# Refining an antibody against a Haloferax repressor-like protein

The target is the phage PhiH1 repressor-like protein from Haloferax, or possibly one domain of it. Its binding site spans helices and loops, mixing acidic, basic and hydrophobic side chains.

Target: MRRRADWWVLADDMILEYISDEGTGTPKVISKEIDRSQGYVNQRCSLLESYGLLTKVARGVYTLSEAGKQYLSEDLDASTLEKSE

Starting antibody Fv: VH: EVQLVQSGAEVKKPGASVKVSCKASGYTSDDSYDHWVRQAPGQGLEWIGGIDPDDGEPKYRQKFQGRVTMTADTSTSTVYMELSSLRSEDTAVYYCARRVKDSGDDSHIYRTDVWGQGTLVTVSS VL: DVQVTQSPSSLSASVGDRVTITCRSSQSDPRSRWQYVASWYLHKPGKAPQLLIYENDHRLSGVPDRFSGSGSGTDFTLTISSLQPEDFATYYCMQKYYKLRTFGQGTKVEIK

Here is the predicted structure of the unmutated complex.
């Protein structure tokens, strides 16, 4: 079972899973896959990046960080993560 | 209120193609996505694929890859599904369905809520 | 490909009964650990399918509160707390993962 933080929503798992499988992702492409608005996905990607679960490699382009991989493999407890400012 | 109106029933011979249209009328949102689903006699529902009606990017279930083509015409608010190399097993009612935005507290979530009336395609020799 | 199996395939019930239908997906790729999301549809002959529940447990506006969804992972449940005459129909779950949507085989709910 994945270990989520208090701030976690279902979309976060779906975003990380998409990017894990595809290598990269943008809010536009991900929003169509997970049935969420593009603006919402953009906000969630920014939040996941601020907690170190995604890495932004260009404007609006995200890859999965090492922490993101560890979360998906159940090797990381997301409640231990600190938000960067 | 959004309505989806499909083209009429078709009778085809094996090996032919069929193109079913699905026209949206009424208010539509910018983040639309259209799905095609069929039901053969005595069978359950089967997802065929979907298309973004704004950029024309389709996705197909592997079973249909190579036989199905989905297209969109934004000027007429119409999407199309063409199925080629028809077999008797393709006899079914074909539905288009549109994902729509939740209007309530979860306005960021989409669901597939609007369905066309269905188009019967009969494949017989 | 993911297979989605509903249980039971059919059932007989009376008005007022509590009905429970389950929906389970298989994992066809053992390397994939996708979070599944389920929707539930009601389907009557000659009519288009009607959405009841989306996103596992979100009841569509206008759907009576006797319908509820629950579950996570690969196992989902539709519950009808008190069956009404208009509820005799075939029910389908649809599970979404990644790029694909897969319907269960359906559950026919018939009057006893």
């Amino acid at each position: 079972m994945r270990r989520r933080a208090d701030w976690w929503v279902l979309a976060d798992d779906m975003i990380l899973e998409y990017i894990s499988d595809e290598g990269t992702g943008t809010p536009k492409v991900i929003s169509k896959e997970i049935d969420r608005s593009q603006g919402y996905v953009n906000q969630r990607c920014s939040l996941l990046e601020s907690y170190g679960l995604l890495t932004k490699v260009a404007r609006g382009v995200y890859t999965l960080s090492e922490a993101g991989k560890q979360y998906l493999s159940e090797d990381l407890d997301a409640s231990t993560l600190e938000k960067s400012e | 209120e959004v309505q989806l109106v499909q083209s009429g029933a078709e009778v085809k011979k094996p090996g032919a193609s069929v193109k079913v249209s699905c026209k949206a009328s009424g208010y539509t949102s910018d983040d639309s996505y259209d799905h095609w689903v069929r039901q053969a006699p005595g069978q359950g529902l089967e997802w065929i694929g979907g298309i973004d009606p704004d950029d024309g990017e389709p996705k197909y279930r592997q079973k249909f890859q190579g036989r199905v083509t989905m297209t969109a015409d934004t000027s007429t608010s119409t999407v199309y599904m063409e199925l080629s190399s028809l077999r008797s097993e393709d006899t079914a009612v074909y539905y288009c369905a549109r994902r729509v935005k939740d209007s309530g507290d979860d306005s960021h979530i989409y669901r597939t809520d609007v369905w066309g009336q269905g188009t019967l395609v009969t494949v017989s020799s | 490909d993911v297979q989605v199996t509903q249980s039971p395939s059919s059932l007989s019930a009376s008005v007022g009964d509590r009905v429970t239908i389950t929906c389970r997906s298989s994992q066809s790729d053992p390397r994939s650990r996708w979070q599944y999301v389920a929707s539930w549809y009601l389907h009557k002959p000659g009519k288009a399918p009607q959405l009841l529940i989306y996103e596992n447990d979100h009841r569509l506006s206008g759907v009576p509160d006797r319908f509820s969804g629950s579950g996570s992972g690969t196992d989902f449940t539709l519950t009808i707390s008190s069956l009404q005459p208009e509820d005799f129909a075939t029910y389908y779950c649809m599970q979404k993962y990644y790029k694909l949507r897969t319907f269960g085989q359906g559950t026919k709910v018939e009057i006893k």

All structures and outcomes here are computed predictions, untested by experiment. Numbering runs sequentially along each chain. Antibody residues are marked heavy or light, and all others belong to the target. Each variant is made from, and compared with, the best design so far, called the working design.

## Variant 1

Q: Heavy Asp55 forms a salt bridge with target Lys32, heavy His108 contacts Ser37 and Tyr40, and light Gln35 contacts Arg4, Leu10, Asp13 and Glu17. Do heavy Asp55Gln, heavy His108Leu and light Gln35Tyr make a stronger or weaker predicted binder?

A: Far weaker in the model. No reliable pose emerges, and the loss cannot be assigned to one mutation.

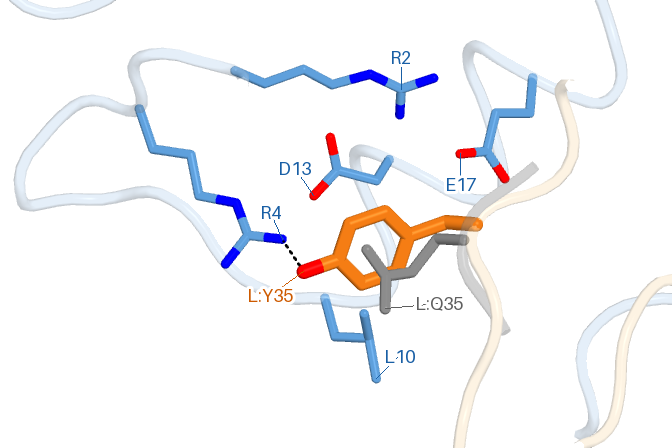
Light Gln35Tyr is shown with the old side chain gray, the new one orange, and target Arg4, Leu10, Asp13 and Glu17 blue. Dashes in these pictures mark polar contacts in a single prediction; a bond that most other predictions lack is treated as absent in the text.

## Variant 2

Q: Heavy Tyr110 lies against Asp35, Arg36 and Ser37, sharing a backbone hydrogen bond with Asp35. What does heavy Tyr110Val do to the interaction?

A: It greatly loosens the predicted interaction, leaving the pose uncertain. Valine is probably too small to cover this target loop.

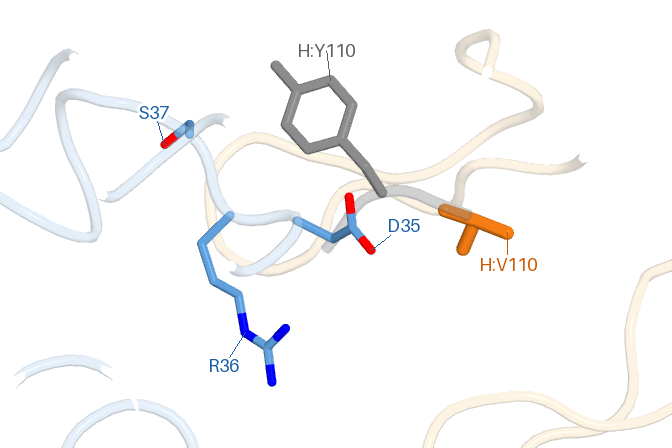
Heavy Tyr110Val appears with target Asp35, Arg36 and Ser37.

## Variant 3

Q: Heavy Ile109 rests against Arg36. Does heavy Ile109Tyr make the antibody less sticky?

A: Yes, it is predicted to be much less sticky. Tyrosine still meets Arg36, but packing against Glu22, Lys32 and Glu33 is lost elsewhere. The bulky ring may disturb how the antibody sits.

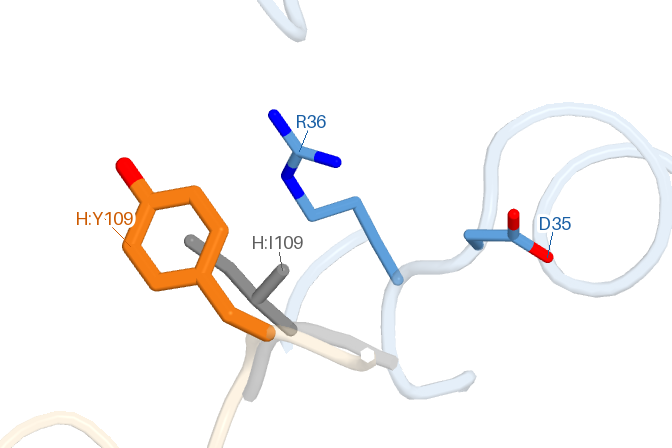
Heavy Ile109Tyr appears with target Asp35 and Arg36.

## Variant 4

Q: Heavy Tyr110 covers the Asp35 loop, light Trp34 lies against Glu17 and Asp21, and light Gln35 contacts Arg4, Leu10, Asp13 and Glu17. Is combining heavy Tyr110Thr, light Trp34Asn and light Gln35Arg a downgrade?

A: Yes, a large predicted downgrade. In a shifted pose, light Asn34 hydrogen-bonds to Glu17 and light Arg35 pairs with Asp21, Glu22 and Glu33. Heavy Thr110 loses its hold, and heavy-chain salt bridges to Lys32 and Glu33 break, apparently outweighing those gains.

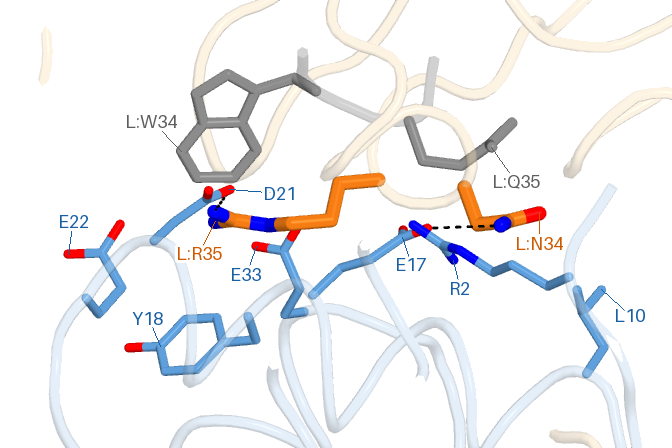
Light Gln35Arg and Trp34Asn appear with target Glu17, Asp21, Glu22 and Glu33, the old binder overlaid on the new pose.

## Variant 5

Q: Heavy His108 contacts Ser37 and Tyr40, light Glu55 pairs with Arg36, and light Lys96 pairs with Asp35. Are heavy His108Gln, light Glu55Lys and light Lys96Arg together enhancing, neutral or detrimental?

A: Strongly detrimental to predicted affinity, with no dependable pose. Reversing the charge beside Arg36 is a plausible cause, though it is not tested alone.

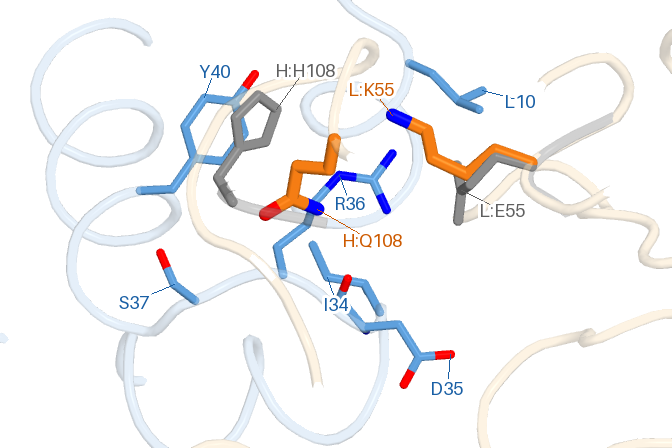
Heavy His108Gln and light Glu55Lys are overlaid on the earlier pose, with target Arg36, Ser37 and Tyr40.

## Variant 6

Q: Light Tyr97 makes no lasting target contact. Does light Tyr97Arg gain or lose affinity?

A: It gains predicted affinity and becomes the working design. The arginine forms salt bridges with Glu17 and Asp21, acids one helical turn apart, and neighbouring light Tyr98 adds contacts. This charge match likely outweighs the heavy-chain contacts lost at Ser31 and Glu33.

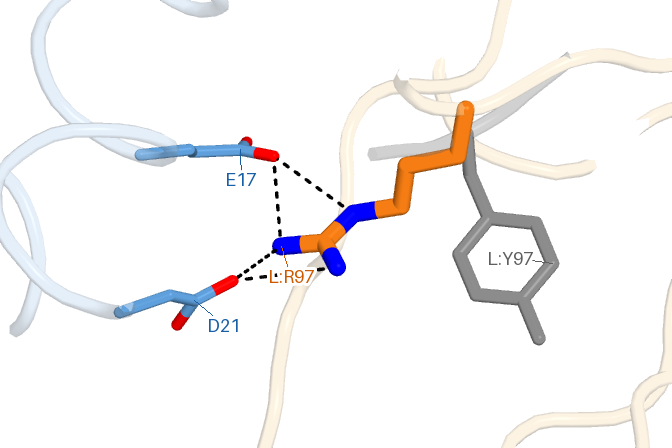
Light Tyr97Arg appears with target Glu17 and Asp21.

## Variant 7

Q: Heavy His108 leans on Tyr40 and shares a backbone hydrogen bond with Ser37. Does heavy His108Gly give a stronger or weaker binder?

A: A weaker one, by prediction. Glycine keeps the backbone bond but has no side chain to meet Tyr40, which probably explains the cost.

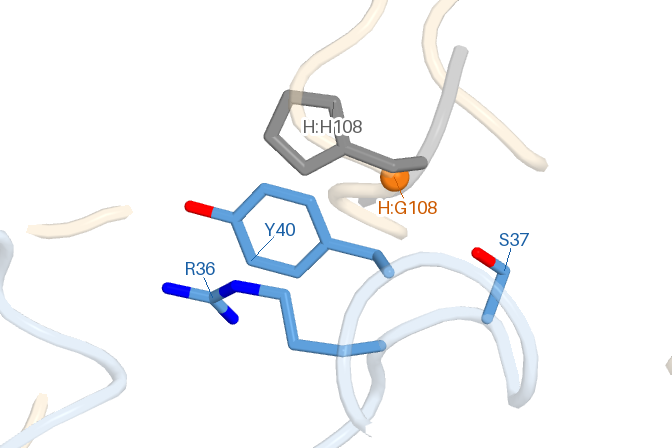
Heavy His108Gly appears with target Ser37 and Tyr40.

## Variant 8

Q: Heavy Ser107 and light Ser32 lack stable contacts, light Trp34 now only grazes Glu17, and light Lys99 contacts Lys32 and Glu33. What do heavy Ser107Glu and light Ser32Tyr, Trp34Pro and Lys99His do to the interaction?

A: They tighten the modelled interaction, and all four carry forward. Heavy Glu107 pairs with Arg36 and meets Val9 and Tyr40. Light Tyr32 lies against Glu17 and Leu72 and hydrogen-bonds to Asp21. Light Pro34 stays peripheral, while light His99 trades a Glu33 salt bridge for a hydrogen bond. Reaching farther than the two serines may help, but no mutation is isolated.

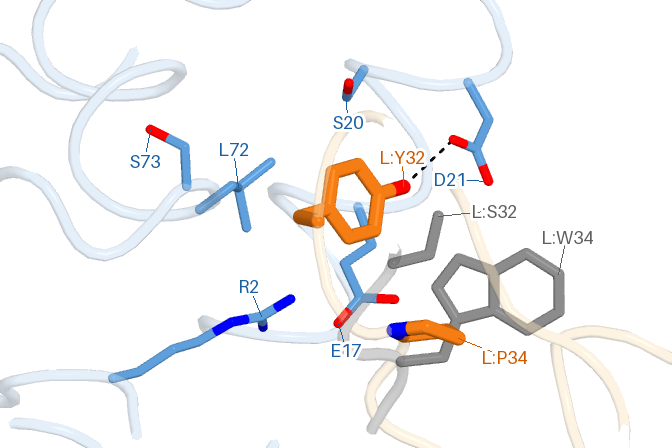
Light Ser32Tyr and Trp34Pro appear with target Glu17, Asp21 and Leu72.

## Variant 9

Q: Light Tyr32 contacts Glu17, Asp21 and Leu72; light Arg33 contacts Arg2 and Glu74; light Glu55 pairs with Arg36; and light Tyr98 meets Glu17, Tyr18, Asp21 and Glu33. Do light Tyr32Phe, Arg33Tyr, Glu55Arg and Tyr98Arg reduce stickiness?

A: Yes, predicted stickiness falls sharply. Light Arg98 gains salt bridges, but light Phe32 retains only Leu72, light Tyr33 merely brushes Glu17, and light Arg55 faces positive Arg36. Repulsion and lost polar contacts may both contribute.

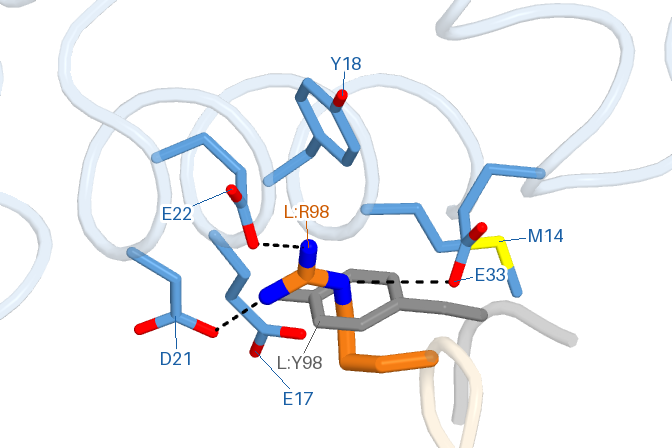
Light Tyr98Arg appears with target Tyr18, Asp21, Glu22 and Glu33.

## Variant 10

Q: Heavy His108 contacts Ser37 and Tyr40, light Gln35 contacts Arg4, Leu10, Asp13 and Glu17, and light Tyr98 hydrogen-bonds to Glu17, Tyr18 and Asp21. Is combining heavy His108Gly, light Gln35Thr and light Tyr98Phe a downgrade?

A: No, it is a predicted upgrade and the new working design. Light Thr35 hydrogen-bonds to Arg2 and Glu17, and light Phe98 nestles among Glu17, Tyr18, Glu33 and Ile34. Heavy Gly108 bonds to the Ser37 backbone, while heavy Glu107 gains hydrogen bonds to Ser37 and Tyr40. Since the glycine alone hurt earlier, its value may depend on its neighbours, or the light mutations may compensate.

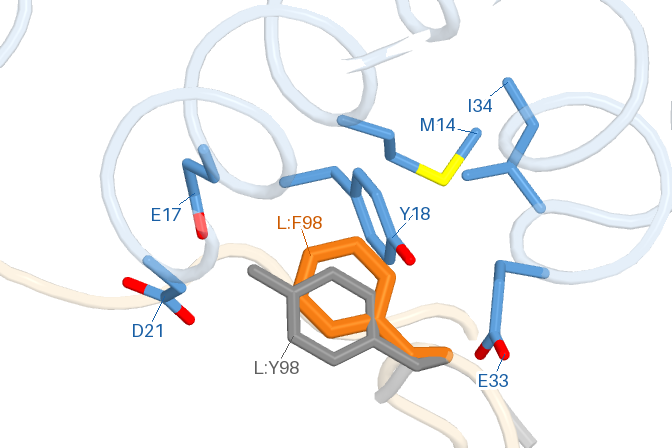
Light Tyr98Phe appears with target Glu17, Tyr18, Glu33 and Ile34.

## Variant 11

Q: Heavy Arg99 contacts Lys32 and Asp35, heavy Ser103 has no regular partner, heavy Glu107 contacts Arg36, Ser37 and Tyr40, and heavy Ile109 meets Arg36. Are heavy Arg99Gln, Ser103Lys, Glu107His and Ile109Val together enhancing, neutral or detrimental?

A: Neutral for predicted affinity, so the working design stays. Heavy Gln99 and Lys103 sit unengaged, while heavy His107 and Val109 preserve packing. The lost salt bridges to Asp35 and Arg36 seem dispensable here.

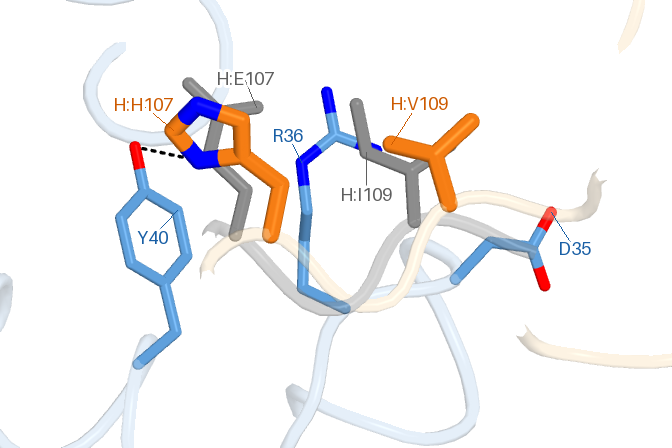
Heavy Glu107His and Ile109Val appear with target Arg36 and Tyr40.

## Variant 12

Q: Heavy Val100 lacks stable contacts, heavy Asp106 grazes Tyr40, and heavy Ile109 meets Arg36. Do heavy Val100Thr, Asp106Pro and Ile109Val gain or lose affinity?

A: Neither; computed affinity is about the same, and none is kept. Heavy Thr100 stays unengaged, heavy Pro106 skims Ser37 and Tyr40, and heavy Val109 apparently stands in for isoleucine against Arg36.

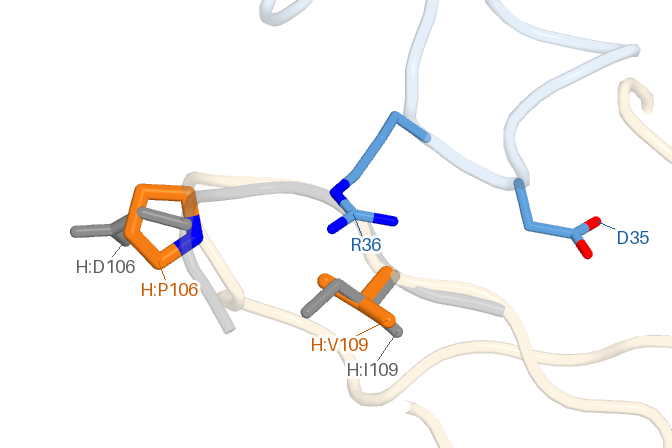
Heavy Ile109Val and Asp106Pro appear with target Asp35 and Arg36.

## Variant 13

Q: Heavy Arg99 contacts Lys32 and Asp35, heavy Tyr110 covers Asp35 and Arg36, and light Phe98 meets Glu17, Tyr18, Glu33 and Ile34. Do heavy Arg99Phe, heavy Tyr110Trp and light Phe98Tyr strengthen or weaken binding?

A: They weaken predicted binding. Heavy Phe99 disengages, heavy Trp110 keeps only Asp35 packing, and light Tyr98 regains hydrogen bonds but leaves Ile34. A poorer grip on the Asp35 loop may contribute.

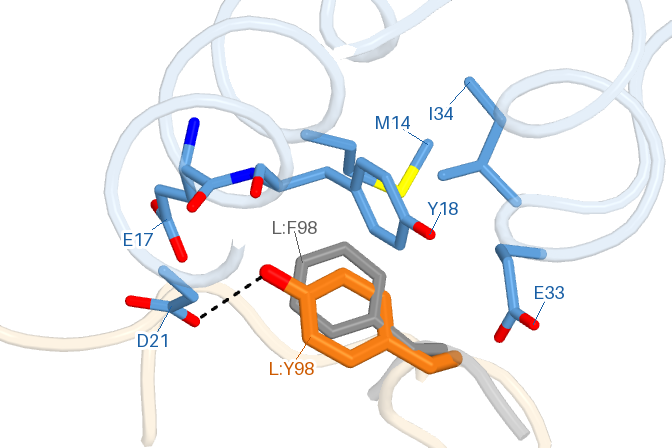
Light Phe98Tyr appears with target Tyr18, Asp21, Glu33 and Ile34.

## Variant 14

Q: Heavy Ile109 meets Arg36, light Tyr32 contacts Glu17, Asp21 and Leu72, and light Thr35 bonds to Arg2 and Glu17. What do heavy Ile109His, light Tyr32Asn and light Thr35Lys do to the interaction?

A: They loosen the predicted interaction. Heavy His109 adds a hydrogen bond to Arg36, but light Asn32 loses contact and light Lys35 approaches Arg2 and Arg4. Lost packing and charge repulsion are likely costs.

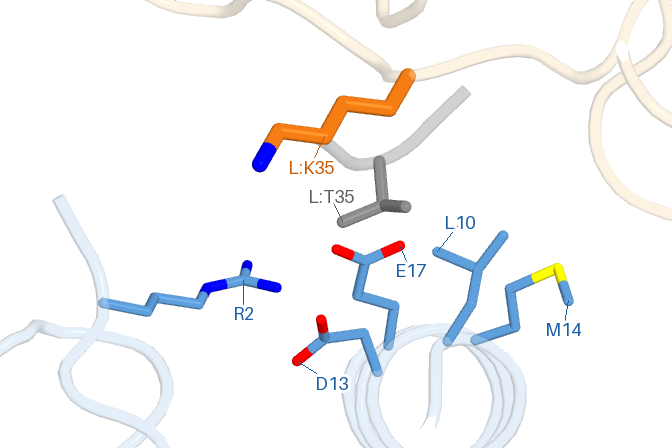
Light Thr35Lys appears with target Arg2, Asp13 and Glu17.

## Variant 15

Q: Heavy Ser29 lacks stable contacts, heavy Asp106 grazes Tyr40, heavy Glu107 contacts Arg36, Ser37 and Tyr40, and the light His99 backbone bonds to Glu33. Do heavy Ser29Phe, Asp106Pro and Glu107His with light His99Arg reduce stickiness?

A: No, predicted stickiness is about equal, and the working design stays. Heavy Phe29 and Pro106 offer little or no contact. Heavy His107 rests on Tyr40 and light Arg99 on Glu33, perhaps offsetting the lost polar bonds.

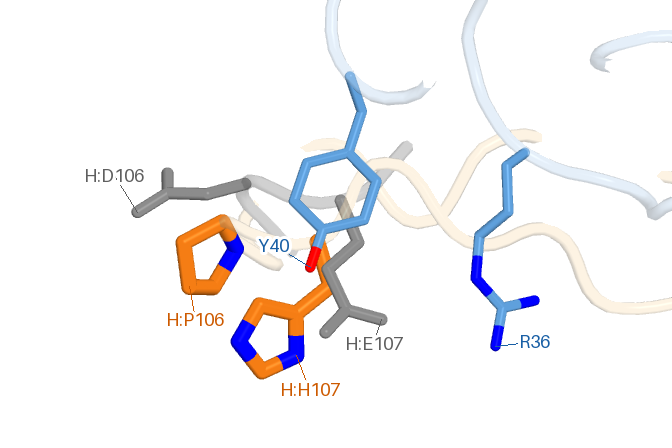
Heavy Glu107His and Asp106Pro appear with target Arg36 and Tyr40.

## Variant 16

Q: Heavy Glu107 contacts Arg36, Ser37 and Tyr40, heavy Tyr110 covers Asp35 and Arg36, and the light Arg33 backbone bonds to Arg2. Is combining heavy Glu107Leu, heavy Tyr110Met and light Arg33Tyr a downgrade?

A: Yes, a predicted downgrade. Heavy Met110 and light Tyr33 preserve those contacts, but heavy Leu107 hardly reaches the target and light Thr35 loses its Arg2 bond. Either loss could matter.

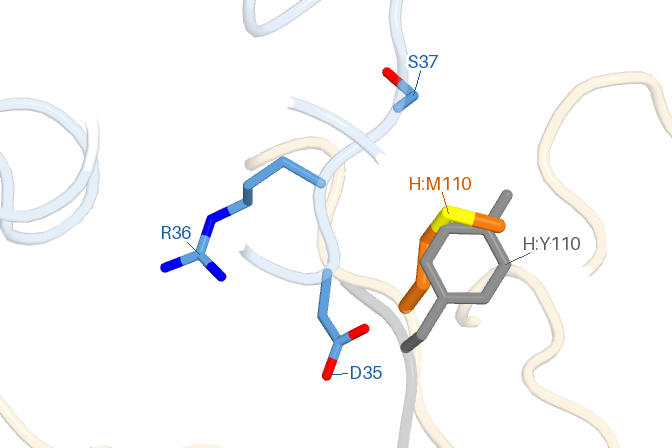
Heavy Tyr110Met appears with target Asp35, Arg36 and Ser37.

## What the target wants

Variant 10 is the best overall, predicted to be far better than the start. It carries heavy Ser107Glu and His108Gly, plus light Ser32Tyr, Trp34Pro, Gln35Thr, Tyr97Arg, Tyr98Phe and Lys99His.

Final design: VH: EVQLVQSGAEVKKPGASVKVSCKASGYTSDDSYDHWVRQAPGQGLEWIGGIDPDDGEPKYRQKFQGRVTMTADTSTSTVYMELSSLRSEDTAVYYCARRVKDSGDDEGIYRTDVWGQGTLVTVSS VL: DVQVTQSPSSLSASVGDRVTITCRSSQSDPRYRPTYVASWYLHKPGKAPQLLIYENDHRLSGVPDRFSGSGSGTDFTLTISSLQPEDFATYYCMQKRFHLRTFGQGTKVEIK

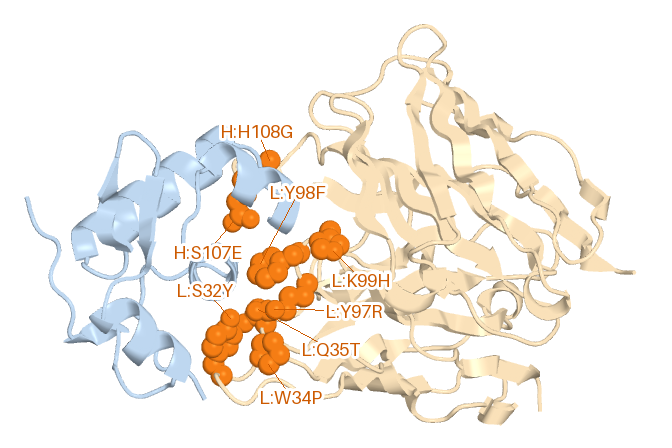
The final complex shows the target in pale blue, the antibody in pale orange and the mutated side chains as orange spheres.

At the acidic Glu17–Asp21 helix, the predictions favor arginine at light 97, the only gain traced to a single mutation. Around it they favor tyrosine at light 32, phenylalanine at light 98 and a small polar threonine at light 35, each supported only in combination.

Along the Asp35–Ser37 loop, they favor backbone hydrogen bonding, tyrosine at heavy 110, isoleucine or valine at heavy 109, and glutamate or histidine at heavy 107 reaching Tyr40. They argue against a small side chain at heavy 110, a bulky ring at heavy 109 and, less certainly, positive charge at light 35 or 55, near the target's arginines.